Side-chain swaps in a minibinder against a bacterial clan AA aspartic protease

The target is a bacterial clan AA aspartic protease, and the sequence used here may be a single domain of it. Its modelled binding site combines a largely hydrophobic helical patch with neighbouring strands and loops that mix charged and nonpolar side chains.

Target sequence: MGLTYAELKIENLFNNRSLQISALVDSGSVFMTIPEHIAAQLGFDSEEASTREVVLANAHRAVVPMVGPVRVWFGGRYCDLSALVLGDEPLLGAVPMEMMDLVRSPATQNLSVNPASPYIPVALTK

Starting design, an 80-residue minibinder: SKFLSPEIKEVIRESFQLIADFLKKPGVEYENYLKRLESMASYIKRMNYPEVKEELLSILLSVLQKAPKEIRDEILKMLQ

Backbone model:
Amino acid sequence: MGLTYAELKIENLFNNRSLQISALVDSGSVFMTIPEHIAAQLGFDSEEASTREVVLANAHRAVVPMVGPVRVWFGGRYCDLSALVLGDEPLLGAVPMEMMDLVRSPATQNLSVNPASPYIPVALTK
Amino acid sequence: SKFLSPEIKEVIRESFQLIADFLKKPGVEYENYLKRLESMASYIKRMNYPEVKEELLSILLSVLQKAPKEIRDEILKMLQ
């Protein structure tokens, strides 16, 4: 079983900064997670952010910054949420996957928008 | 007929509350205000878990109560 990465756009809606990121798809985790350097590039001040206690993969508890709101894009779908500032690479957890209605093929491990989803974000031209 | 774990439900609710609290702050740009309301409404409309949907709608309505009428009407139309 190989690792699955999702190509995302992440946007700080407060200042309109955005980045393209590659996030590890991890349905075993709950949150959208980004490293400190990504949070800083988006313009978040992690020292002034609220915090959240989480359980790490090694079963230890940590109090980590929580930043946002951010908009996360995948496949023309998006969600707005908070993100944890933790670790060395972005993680796409169960909450953003649920909010964007994403499904992971058991056979291929590919991530896609649920084809039965009742909503597709409208592409707006001005 | 699917269900969400209690932890996932709570984090989704927390994310909505964070957005609502952010929108109540002074100085939020109009475009960002609308973008967030649209995101909340879109997710609520496709939500298939009535208990969670009702909670999220309550949060959205608390923000819409103070929104300009034009924005409120547009967002409520999306929920139909």

At the start, the binder's first helix lies across target residues including V30, V95, L81 and P69, while its second helix reaches the target's L13, D80, E98 and M99. A script picks the swaps, and each round is compared with the incumbent, the best design so far. All structures and binding outcomes here come from computation, and none is measured.

1. The swap is S to Y at position 15, in the binder's first helix, where the serine rests against target L81. Introduced into the incumbent, the change impairs predicted binding. The model finds no reliable placement for the variant, probably because an aromatic ring needs more room than this spot offers. The starting design stays.

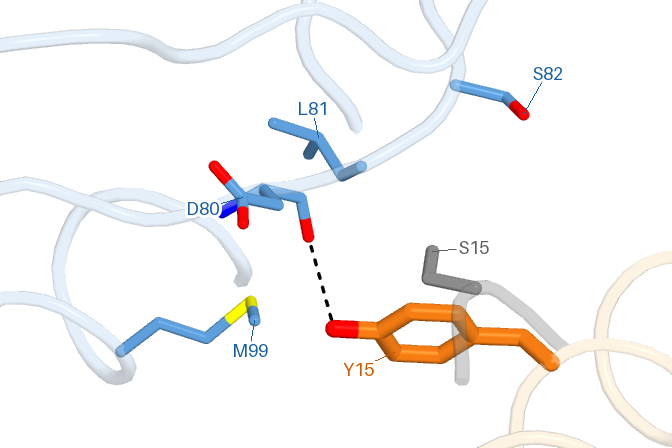
The swap of S to Y at position 15, with the old side chain in gray, the new one in orange, and target D80, L81, S82 and M99 in blue. These views use one predicted model apiece and draw its polar contacts as dashes; a bond that most other predictions lack is treated as absent in the text.

2. This round tries I to L at position 8, a first-helix residue in contact with target A94 and V95. The model suggests that the swap leaves affinity lower than before. The variant's position on the target is uncertain. Since leucine matches isoleucine in size and hydrophobicity, the likely issue is where the side chain branches.

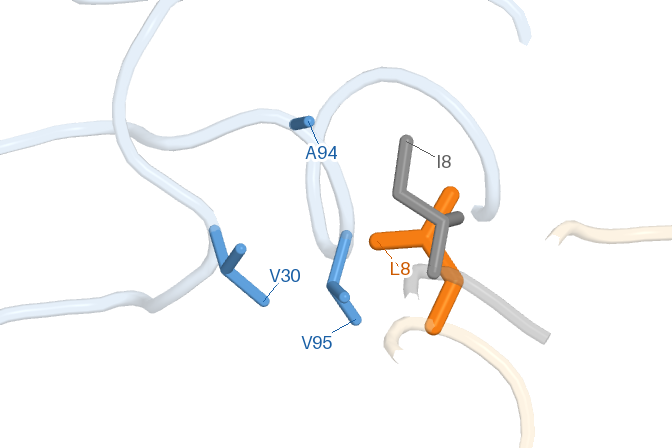
The swap of I to L at position 8, near target V30, A94 and V95.

3. The swap is V to I at position 11, where the first-helix valine nestles among target V30, F31 and V95. The predicted interaction with the target suffers. No dependable complex emerges, which may mean that valine already fills the space and an extra methyl group crowds it.

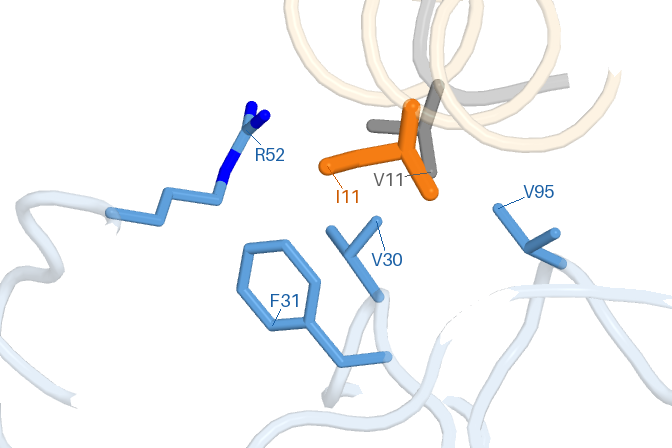
The swap of V to I at position 11, with target V30, F31, R52 and V95.

4. This round tries S to A at position 15, again replacing the serine beside target L81. The computed verdict is that binding worsens. The model cannot settle on a bound arrangement. With both a larger and a smaller residue faring poorly, the position seems to need serine's combination of small size and a hydroxyl group.

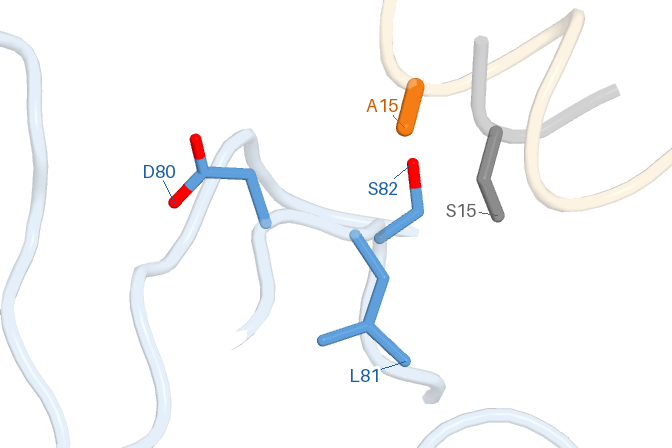
The swap of S to A at position 15, beside target D80, L81 and S82.

5. The swap is N to G at position 32, a second-helix residue with no consistent target contact. This variant is predicted to bind about as strongly as the incumbent. Glycine makes no lasting contact either, so the asparagine apparently adds little in this design. The swap is not kept.

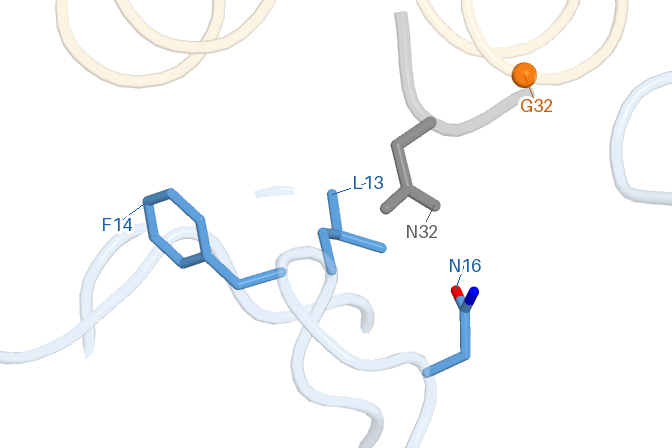
The swap of N to G at position 32, with target L13, F14 and N16.

6. This round tries Y to N at position 43, where the second-helix tyrosine hydrogen-bonds to target E98 and leans on target M99. Made in the incumbent, the change weakens modelled binding. The variant cannot be placed with confidence. Asparagine can form hydrogen bonds, but it is probably too short to keep this one, and it has no ring to lay against the methionine.

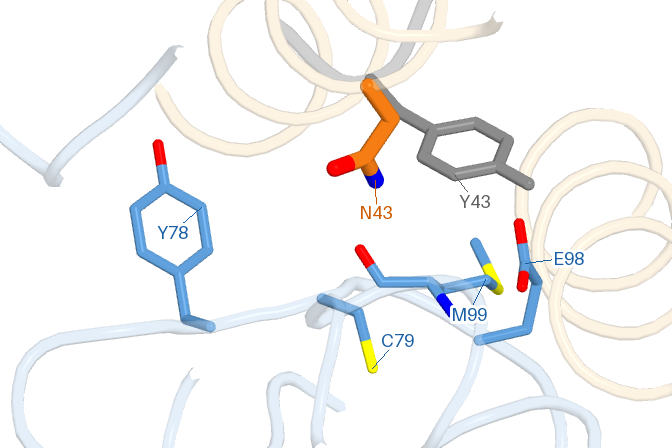
The swap of Y to N at position 43, with the variant laid onto the earlier design's pose near target Y78, C79, E98 and M99.

7. The swap is E to R at position 38, a second-helix glutamate that does not regularly touch the target. The model suggests that affinity ends up lower than before. It yields no trustworthy complex, and the contacts do not explain the loss. Reversing the charge might disturb the binder's own helix or its longer-range attraction to the target.

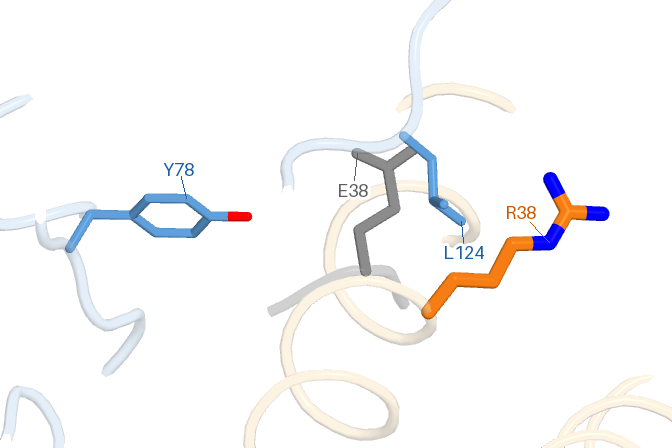
The swap of E to R at position 38, with target Y78 and L124.

8. This round tries I to E at position 19, where the first-helix isoleucine lies against target P69 and D80. The interaction is predicted to suffer, and the bound geometry becomes uncertain. A plausible reason is that glutamate gives up nonpolar contact with the proline while bringing a negative charge close to the aspartate.

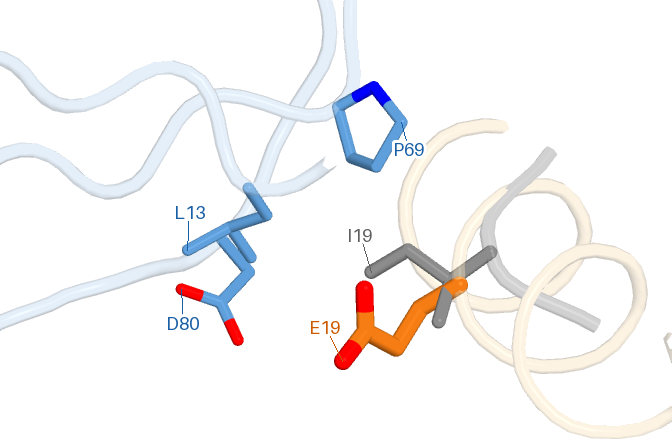
The swap of I to E at position 19, near target L13, P69 and D80.

9. The swap is E to D at position 29, a binder loop residue without sustained target contact. The modelled verdict is that binding holds steady. Aspartate also stays off the target and keeps the same charge, so shortening the side chain probably matters little. The starting design remains the incumbent.

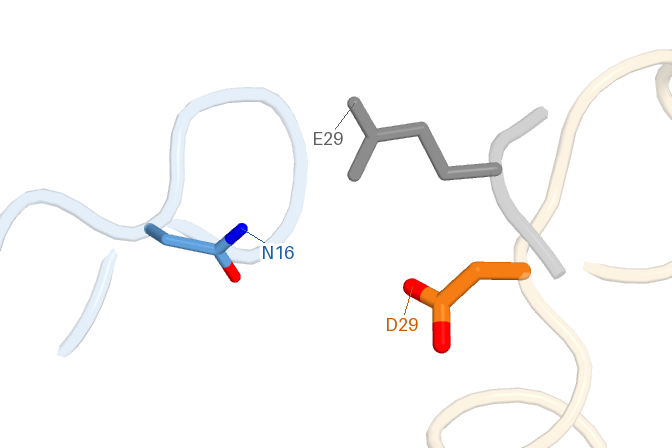
The swap of E to D at position 29, with target N16.

10. This round tries K to G at position 35, where the second-helix lysine grazes target R71. The variant is expected to bind about as well as the incumbent. The binder shifts on the target, leaving G35 in faint contact with target Y78. Elsewhere, binder K2 gains a hydrogen bond to the backbone of target L102, binder I8 meets target V30, and binder S15 meets target M99. These additions bring no clear net benefit, and the swap is not kept.

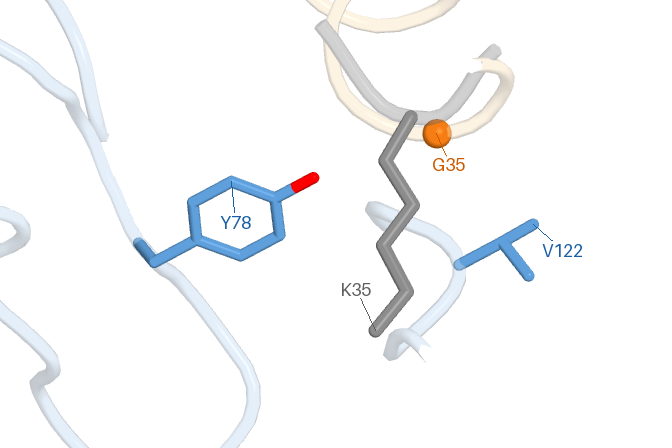
The swap of K to G at position 35, with the old binder laid onto the new pose near target Y78 and V122.

11. The swap is R to S at position 46. This second-helix arginine hydrogen-bonds to the backbone of target M99 and touches target Y119, while sitting near the like charge of target R77. Placed in the incumbent, the change does not appreciably alter predicted binding. Serine only brushes target P118, so the lost contacts and the relief of repulsion may roughly cancel. The arginine stays.

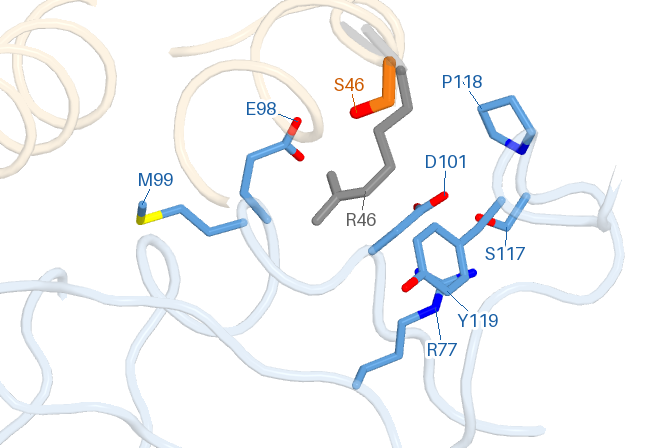
The swap of R to S at position 46, with target residues including R77, M99, D101, P118 and Y119.

12. This round tries S to G at position 39, where the second-helix serine hydrogen-bonds to target D80. The model suggests that the swap leaves affinity higher than before. Glycine gives up that bond and makes only light contact with target R71, Y78 and D80. Although glycine usually destabilizes a helix, removing the side chain may let this one sit more comfortably against the target's strands. The variant becomes the incumbent, and G39 is carried forward.

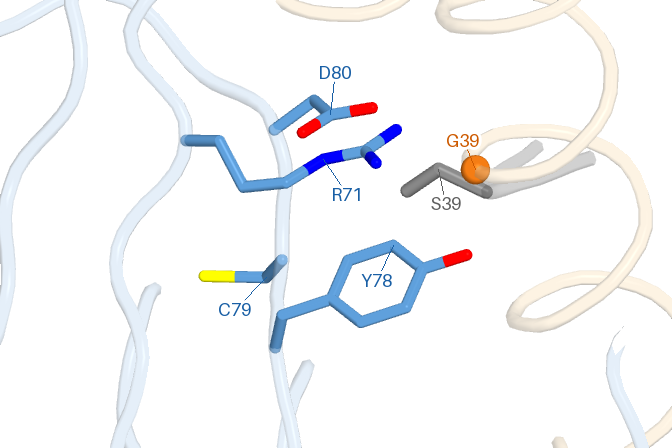
The swap of S to G at position 39, facing target R71, Y78, C79 and D80.

13. The swap is E to K at position 38, where the glutamate of the new incumbent lies against target L124. The predicted interaction suffers badly, and no credible bound arrangement is found. Arginine and lysine have now both fared poorly here, on different incumbents. That points to the charge reversal, though a contact with leucine does not explain why charge should matter.

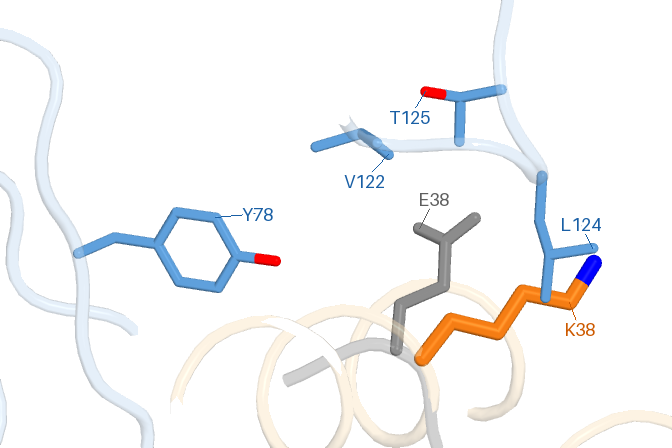
The swap of E to K at position 38, with the variant laid onto the earlier design's pose near target Y78, V122, L124 and T125.

14. This round tries N to L at position 32, where the incumbent's asparagine just reaches target L13. The computed verdict is weaker binding. Leucine makes no persistent target contact. Losing so slight a touch hardly explains the result, and glycine is tolerated here in the starting design, so the cost may come from putting a bulky nonpolar group in an exposed spot. The asparagine stays.

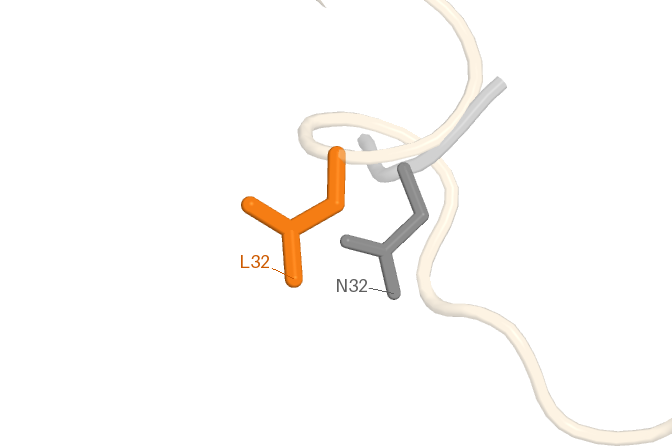
The swap of N to L at position 32, with the old binder laid onto the new pose and no target residue close enough to draw.

15. The swap is I to M at position 12, where the incumbent's first-helix isoleucine presses against target V95 and M99. This variant is predicted to bind more weakly than the incumbent, and the model is unsure where it sits. Methionine is also hydrophobic, but its longer, more flexible chain probably fits less snugly. The incumbent is unchanged.

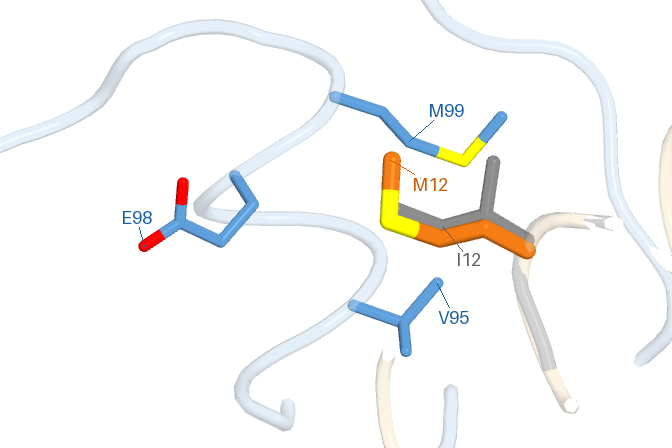
The swap of I to M at position 12, near target V95, E98 and M99.

16. This round tries R to T at position 36, where the second-helix arginine lies along target L13 and hydrogen-bonds to its backbone. Swapped into the incumbent, the change greatly boosts predicted binding. Threonine hydrogen-bonds to target R71 and D80, binder N32 gains hydrogen bonds to target N16 and R71, and binder I8 reaches target V30. Binder L18 loses its contact with target S82, and binder R46 is no longer close to target R77. A short side chain whose hydroxyl can both donate and accept a hydrogen bond probably suits the neighbouring arginine and aspartate, and may let the rest of the helix settle. The variant becomes the incumbent.

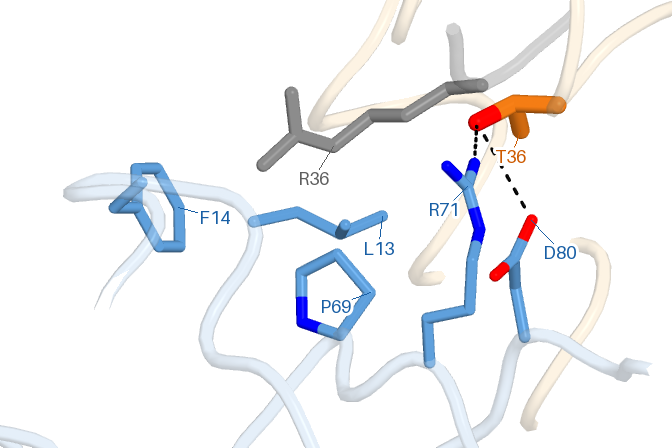
The swap of R to T at position 36, with target L13, F14, P69, R71 and D80.

The best design overall carries S to G at position 39 and R to T at position 36. It is predicted to bind far better than the starting design, and its interface is modelled with confidence.

Final design: SKFLSPEIKEVIRESFQLIADFLKKPGVEYENYLKTLEGMASYIKRMNYPEVKEELLSILLSVLQKAPKEIRDEILKMLQ

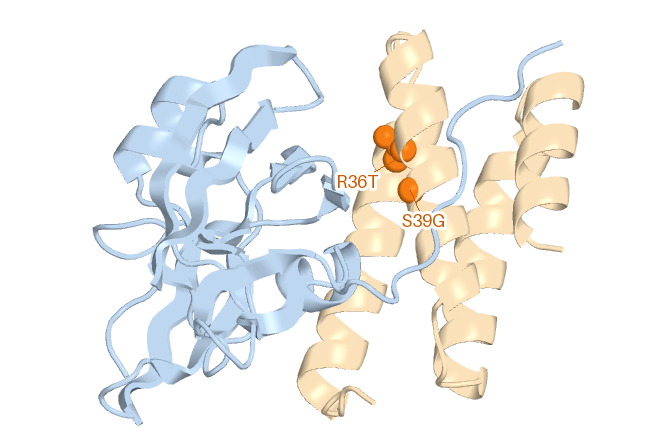
The whole final complex, with the target in pale blue, the binder in pale orange, and the changes at positions 36 and 39 as orange spheres.

Along the binder's first helix, the predictions favor closely fitted hydrophobic side chains. I8, V11 and I12 together cover target V30, F31, A94 and V95, and even a conservative swap at each lowers predicted binding. Position 15 prefers serine to alanine or tyrosine, and in the final model it hydrogen-bonds to target S82. Position 19 prefers isoleucine to an acid beside target D80. Binder E14 forms a salt bridge with target R52, and binder F22 sits against target L13, F14 and P69, although no round tests either.

Along the second helix, the predictions favor small residues facing target R71, Y78 and D80: threonine at position 36 and glycine at position 39, whose backbone ends up hydrogen-bonded to target Y78. Position 43 favors tyrosine's reach and ring against target E98 and M99. Binder positions 29, 32, 35 and 46 each tolerate a smaller residue in the starting design, but the last three engage the target more in the final model, so that freedom may not carry over. The changes to avoid, by these predictions, are reshaping the first helix's hydrophobic face, shortening Y43, and placing leucine at position 32 or a positive charge at position 38.